The starting design was a 91-residue helical minibinder set against glutamine cyclotransferase.

Target sequence: MNHLKFAASLFVLSLLGVACNNADNTSGSEESTSATAGSLPAPPALRFNVLNVFPHDTSSFTQGLLFYKGQLMESTGGQPGVNAYRSWVGKVDLQTGKADKKIFLDTAYFGEGIATLNDKLYQLTWSGKKGFVYDAATLKKEQEFPLKTEGWGVTTDSTYLIVSDGSSNLYYLDPKDFSTKRVLGVTDNNGPVNNLNELEYINGHIYANKWQTNYILKIDPSNGQVIGRADLTGLLLQYGKGNISREKYNDANGEAVLNGIAYDPGTKKLYVTGKLWPNLFEIDLQ

Starting binder sequence: SDEDDLEDMIEEAEKLAKNPNIEEFFRKFRKLLIKFAKILKRLGWDDLVDLLYDFIDNLFEDMDDPAFQRAIRKELKRLKKLLELMKEELQ

Computed backbone of the complex, before any changes:
Amino acid sequence: MNHLKFAASLFVLSLLGVACNNADNTSGSEESTSATAGSLPAPPALRFNVLNVFPHDTSSFTQGLLFYKGQLMESTGGQPGVNAYRSWVGKVDLQTGKADKKIFLDTAYFGEGIATLNDKLYQLTWSGKKGFVYDAATLKKEQEFPLKTEGWGVTTDSTYLIVSDGSSNLYYLDPKDFSTKRVLGVTDNNGPVNNLNELEYINGHIYANKWQTNYILKIDPSNGQVIGRADLTGLLLQYGKGNISREKYNDANGEAVLNGIAYDPGTKKLYVTGKLWPNLFEIDLQ
Amino acid sequence: SDEDDLEDMIEEAEKLAKNPNIEEFFRKFRKLLIKFAKILKRLGWDDLVDLLYDFIDNLFEDMDDPAFQRAIRKELKRLKKLLELMKEELQ
């Protein structure tokens, strides 16, 4: 027993040594040529500052987050056989984290990202090959539309819907007939960037959650290059309010991950949250 | 059981060692470390659990650095050997 704890201690200290000073990175200099493939630097770091902390419903499996005319709106994923939650889209009170009106999806679908364009709300589904259109103000369902891919995130540049499907591609769809007008490949110093999830279009740039990481990526829509990367590691555990379970929010299953980016153009404030998180954060990225 | 958990983790570590996808490697390594932290907590080694979660919280910070990637692959090998030792000793 004592020798097992000693062995475990040596391992944990070895991990901390790697992280603290990247000592193996420095002392492994004989492999300097091993980094020649794609010798480009990582995307520039965007620093984050937490400006405010708001409540968030711990039953919300967040898949989409946005502001429509000053109203926070959220889309959640849930389906029998997939998880323990319900798919809905609704209006959320920023101050309380409570949804005043929820429109539940049929259990045949898993709710994904949302976007608003010309007073319509577009909602994707994960694997149902289908999306839904609602009146953004009333949340009355108006039509369905086909998807050729999985639906993960959606945003808009005011002309097209921009859709992620977990690949390294972003798909530009015509909002009138949902035909694909452009496919944008997203790349960084390691080549194609996959797992693009929740999306937000802010001041001419696409911001994306990268699924099962703590990154938010800033993407240049003209060429698909990642031109900034925010590492939000520690956001919930360091800045969250209440007793935040380290085990729940670092679970190996990855259920309660960072997801959801909302920009309010009226206040110019940026908000982020995660699936099942007890908080939603106002942040500044620089 | 601890023995069943350790066997599963050893198999996961073997499969992960062969995975060339860096993002998938780091994601699965994080999951493996969390499972290890749960074993350490069951053994009452809370000081190591706290230190391990501090590392886990920052694991992805240098994921794109090839030297860090190599270092983490070495740490996976060390973890697998430790899990094998623990399985032997706890039987």
């Amino acid at each position: 027993m004592n020798h097992l704890k000693f062995a475990a201690s040596l391992f944990v200290l070895s991990l901390l040594g790697v992280a603290c000073n990247n000592a193996d990175n420095t002392s492994g200099s004989e492999e300097s040529t091993s980094a020649t493939a794609g010798s480009l630097p990582a995307p520039p770091a965007l620093r984050f500052n937490v400006l405010n902390v708001f409540p968030h419903d711990t039953s919300s499996f967040t898949q989409g987050l946005l502001f429509y005319k000053g109203q926070l709106m959220e889309s959640t994923g849930g389906q029998p056989g997939v998880n323990a939650y319900r798919s809905w889209v609704g209006k959320v009170d920023l101050q309380t984290g409570k949804a005043d009106k929820k429109i539940f999806l049929d259990t045949a679908y898993f709710g994904e990202g949302i976007a608003t364009l010309n007073d319509k709300l577009y909602q994707l589904t994960w694997s149902g090959k289908k999306g839904f259109v609602y009146d953004a103000a009333t949340l009355k369902k108006e039509q369905e539309f086909p998807l050729k891919t999985e639906g993960w995130g959606v945003t808009t540049d005011s002309t097209y819907l921009i859709v992620s499907d977990g690949s390294s591609n972003l798909y530009y769809l015509d909002p009138k007939d949902f035909s694909t007008k452009r496919v944008l490949g997203v790349t960084d110093n390691n080549g194609p960037v996959n797992n693009l999830n929740e999306l937000e279009y802010i001041n001419g740039h696409i911001y994306a959650n990268k699924w099962q990481t703590n990154y938010i990526l800033k993407i240049d829509p003209s060429n698909g290059q990642v031109i900034g990367r925010a590492d939000l590691t520690g956001l919930l555990l360091q800045y969250g309010k209440g007793n935040i379970s380290r085990e729940k929010y670092n679970d190996a299953n990855g259920e309660a991950v960072l997801n959801g980016i909302a920009y309010d153009p009226g206040t110019k404030k940026l908000y982020v949250t995660g699936k099942l998180w007890p908080n939603l954060f106002e942040i500044d990225l620089q | 059981s601890d023995e069943d958990d350790l066997e599963d983790m050893i198999e996961e570590a073997e499969k992960l060692a062969k995975n060339p996808n860096i993002e998938e490697f780091f994601r699965k390594f994080r999951k493996l470390l969390i499972k290890f932290a749960k074993i350490l907590k069951r053994l009452g080694w809370d000081d190591l659990v706290d230190l391990l979660y501090d590392f886990i919280d920052n694991l992805f910070e240098d994921m794109d650095d090839p030297a860090f990637q190599r270092a983490i692959r070495k740490e996976l090998k060390r973890l697998k050997k430790l899990l094998e030792l623990m399985k032997e000793e706890l039987q």

The binder's second, third and fourth helices cradled the target's largely hydrophobic N-terminal helix, from L4 to A19. A more polar patch met target residues that included K210, R246, E247 and N250. All structures and changes in binding described here were computed, not measured.

The first variant carried E to Q at position 75, in the fourth helix, where the glutamate hydrogen-bonded to target S14 and lay against L15 and V18. The substitution did essentially nothing to predicted binding and was not kept. Glutamine made the same contacts, suggesting that the charge was dispensable.

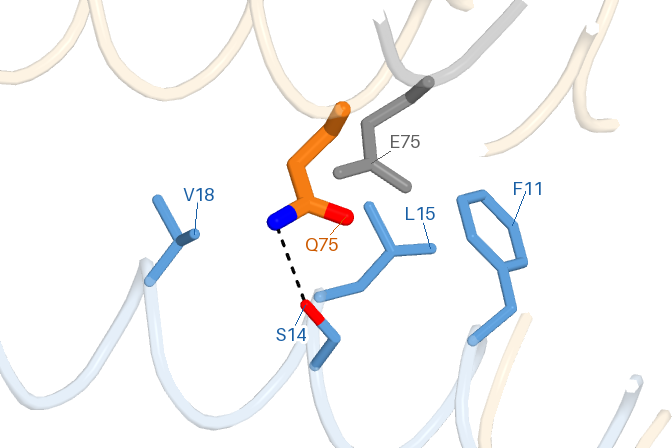
E to Q at position 75 beside target F11, S14, L15 and V18, with the old side chain gray, the new one orange and target residues blue. Only one of the repeated predictions is pictured each time, with dashes for its possible hydrogen bonds; the text follows the consensus of the predictions, so the two can differ.

A to L at position 67 replaced a fourth-helix alanine that had no stable contact with the target. The computed affinity stayed about where it was, and alanine was retained. Leucine only grazed target N25, while two polar contacts were lost elsewhere.

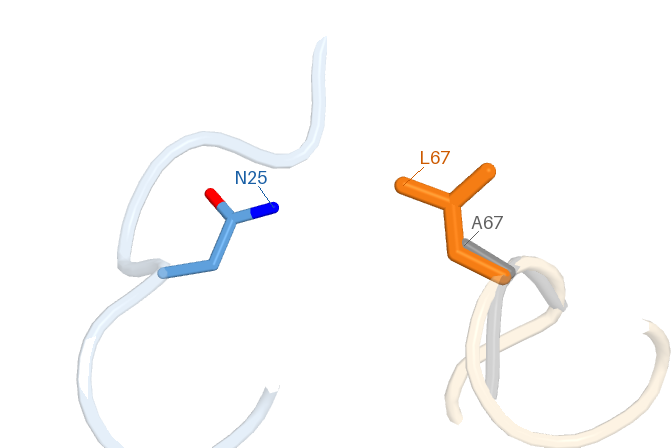
A to L at position 67, with target N25.

L to F at position 52 enlarged a third-helix residue that just brushed target V12 and L15. This weakened the modelled interaction. The ring pressed against both residues, but the binder shifted and lost its salt bridges to target K210 and E247. Making room for the ring may have cost more than the closer packing returned.

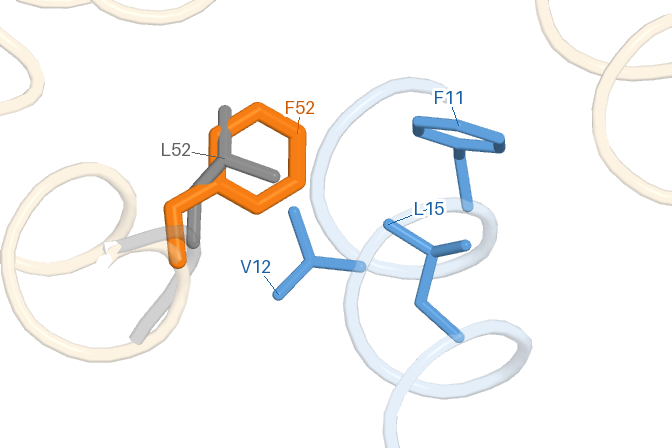
L to F at position 52, with target F11, V12 and L15.

E to V at position 89, near the end of the fourth helix, removed a glutamate that hydrogen-bonded to target H3 and touched L4. The variant was expected to bind much like the starting design, which remained in place. Valine kept only the contact with target L4, so the hydrogen bond probably contributed little.

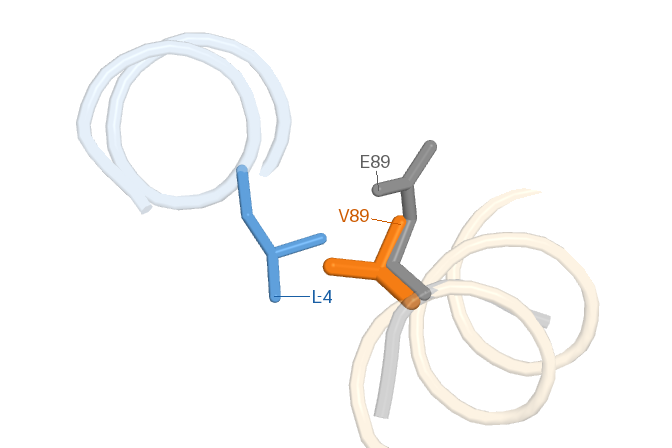
E to V at position 89, with target L4.

L to V at position 48 shortened a third-helix side chain resting on target K5, A8 and S9. The variant ranked above the starting design in predicted binding and became the best design so far. Valine kept those contacts and added target V12, while binder L52 settled against target V12 and binder F55 reached target L16. The compact side chain probably let the helices fit more closely.

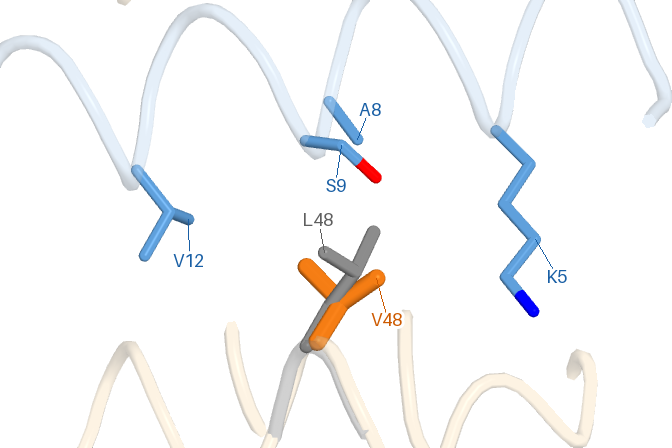
L to V at position 48, with target K5, A8, S9 and V12.

With V48 carried forward, F to Y at position 55 added a hydroxyl to a third-helix ring lying against target L15, L16 and A19. Its effect was to reduce predicted binding sharply. Tyrosine held only target L16, and binder V48 lost target V12. A hydroxyl is costly to bury without a partner, which may be why it suited this nonpolar patch poorly.

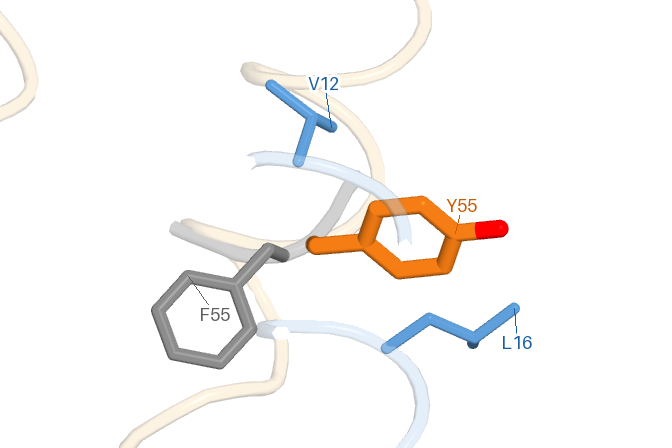
F to Y at position 55, with target V12 and L16.

V to Y at position 48 replaced the valine that touched target K5, A8, S9 and V12. The computed affinity fell. Tyrosine lay farther along the target helix, on S9, V12 and L13, and binder F55 lost target L16. Its bulk probably undid the close fit that valine allowed.

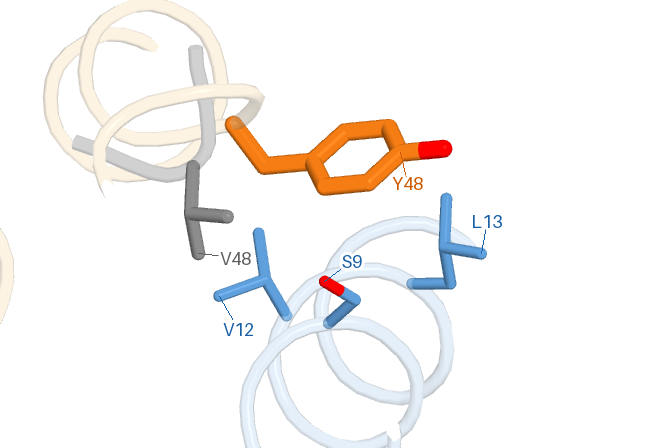
V to Y at position 48, with target S9, V12 and L13.

L to R at position 33 changed a second-helix leucine that leaned on target F11. This greatly weakened the predicted interaction, and no reliable binding arrangement emerged. The new contacts were therefore unknown, but placing a charge in the hydrophobic packing around that ring was a plausible cause.

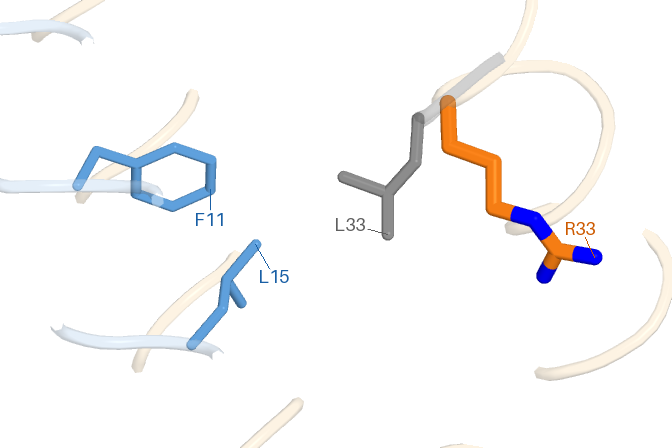
L to R at position 33, overlaid on the earlier design's pose, with target F11 and L15.

L to F at position 82 altered a fourth-helix residue seated against target A7, A8 and F11. The variant was expected to bind less tightly than the best design so far. The new ring met target L4, A7 and A8, but both it and binder L33 lost touch with target F11. Extra packing on target L4 apparently did not make up for that loss.

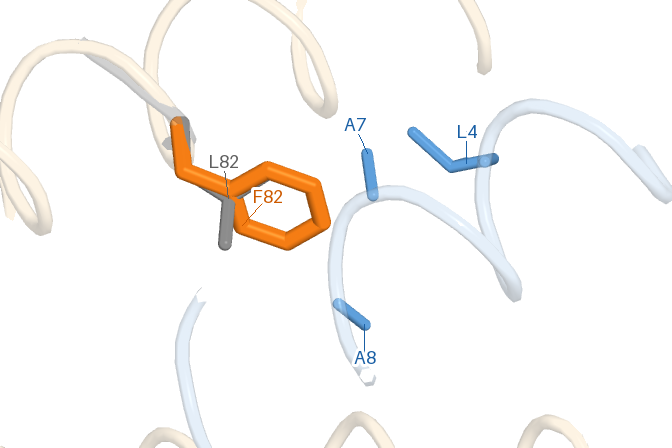
L to F at position 82, with target L4, A7 and A8.

E to W at position 75 exchanged the glutamate beside target S14, L15 and V18 for a large aromatic residue. In predicted binding, the variant ranked far below the best design so far. It could not be placed on the target with confidence. Since glutamine had been tolerated, size or shape was a likelier cause than loss of charge.

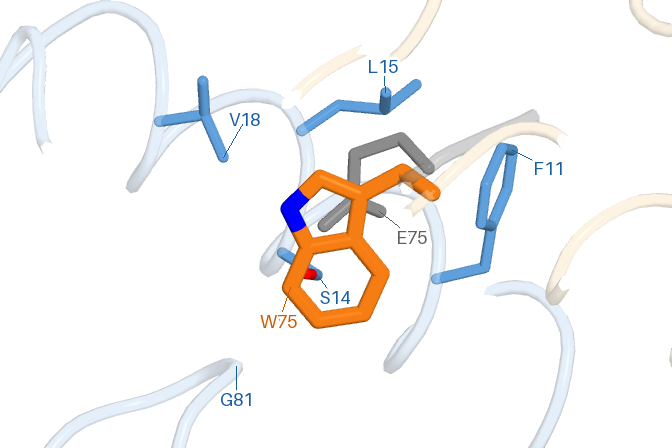
E to W at position 75, overlaid on the earlier design's pose, with target F11, S14, L15, V18 and G81.

L to P at position 79 replaced another leucine touching target F11, midway along the fourth helix. The substitution cut predicted binding severely and left the pose uncertain. Proline lacks the backbone hydrogen that helical bonding requires, so it may have distorted the helix as well as removing a contact.

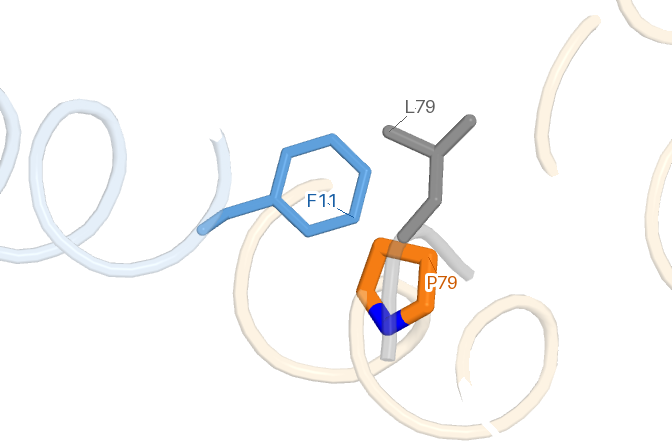
L to P at position 79, overlaid on the earlier design's pose, with target F11.

D to S at position 47, early in the third helix, replaced an aspartate that formed a salt bridge with target K5. The computed affinity rose greatly, and this became the best design so far. Serine made no lasting target contact, but the pose shifted, bringing binder I22 onto target V82 and binder E23 onto target F61 and F110. Releasing the salt bridge may have allowed a better fit against the body of the enzyme.

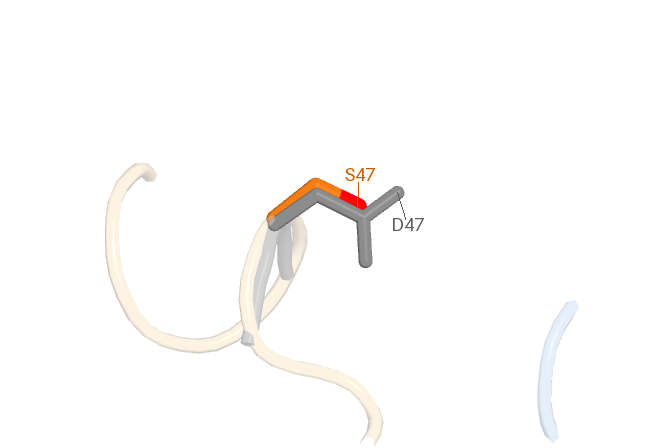
D to S at position 47, with no target residue near enough to be drawn.

With S47 and V48 both in place, E to R at position 23 reversed the charge of a second-helix residue lying against target F61, F110 and W126. This weakened the modelled interaction greatly. Arginine only skimmed target G166, N194 and N195, and the binder moved, losing the contacts of its I22, E24 and F26 with target V82, Q212 and W126, respectively. The longer, positive side chain probably did not fit the aromatic site.

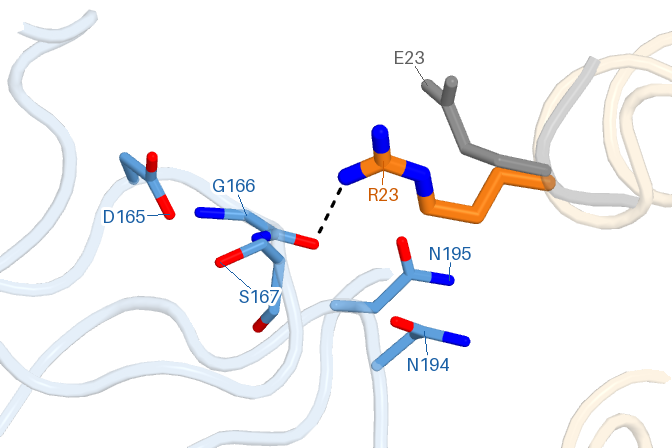
E to R at position 23, with target D165, G166, S167, N194 and N195.

E to A at position 3 changed a first-helix residue with no persistent target contact. The variant was expected to bind far less tightly than the best design so far. Alanine made no such contact either, yet the binder shifted, gaining contacts with target N22 while binder I22 and E23 left target V82, F61 and F110. The local contacts did not explain this shift.

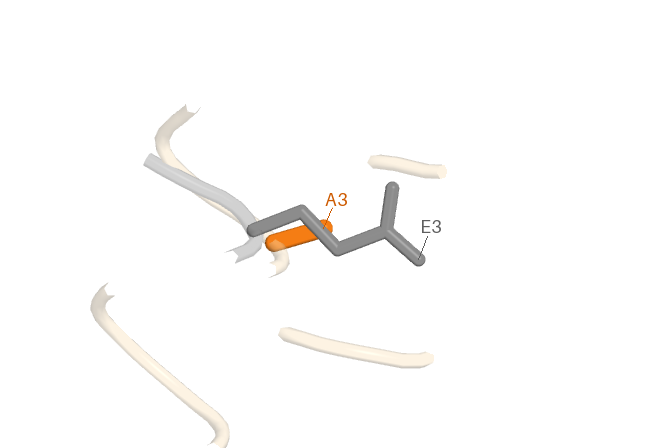
E to A at position 3, with no target residue close enough to be shown.

V to L at position 48 restored the original leucine where valine touched target K5, A8, S9 and V12. The variant ranked far below the best design so far in predicted binding. It adopted a different pose, with leucine touching only target A8 and S9. The benefit of binder S47 thus seemed to depend on a compact neighbor.

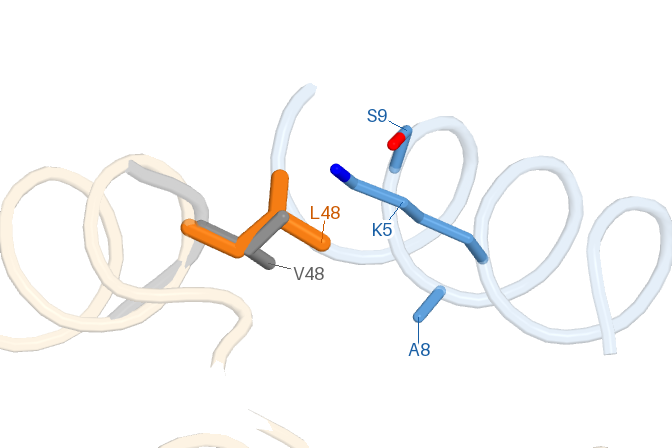
V to L at position 48, with target K5, A8 and S9.

The best design overall combined D to S at position 47 with L to V at position 48. It was predicted to bind far better than the starting design, through a confidently modelled interface.

Final binder sequence: SDEDDLEDMIEEAEKLAKNPNIEEFFRKFRKLLIKFAKILKRLGWDSVVDLLYDFIDNLFEDMDDPAFQRAIRKELKRLKKLLELMKEELQ

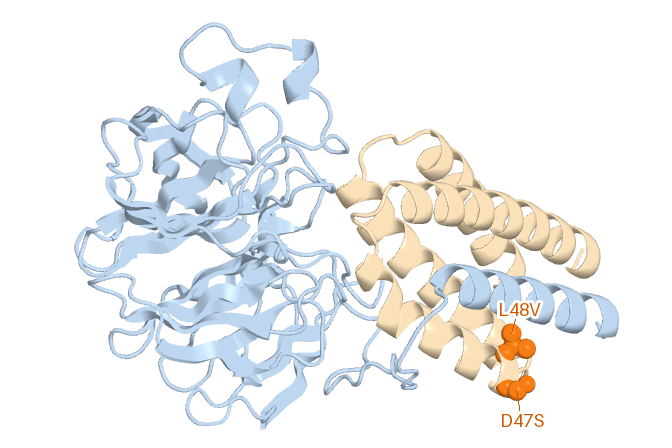
The whole final complex, with the target pale blue, the binder pale orange and the substituted side chains S47 and V48 as orange spheres.

The predictions favored a close, hydrophobic grip on the target's N-terminal helix. Binder L33, F36, L79 and L82 surrounded target F11, while binder W45, V48, L52 and F55 lined the helix. Position 48 did best with compact valine, position 55 with a nonpolar ring, and position 47 with small, neutral serine, even at the price of a salt bridge. Position 75 accepted either glutamate or glutamine as a partner for target S14.

On the body of the enzyme, the favored pose set binder I22 against target V82 and binder E23 against an aromatic cluster. Binder R27 and R30, neither of which was varied, formed salt bridges with target E112 and E150. The predictions argued against added bulk at binder positions 48, 52, 75 and 82, a hydroxyl on the ring at 55, arginine at 23 or 33, proline at 79 and, for unclear reasons, alanine at 3.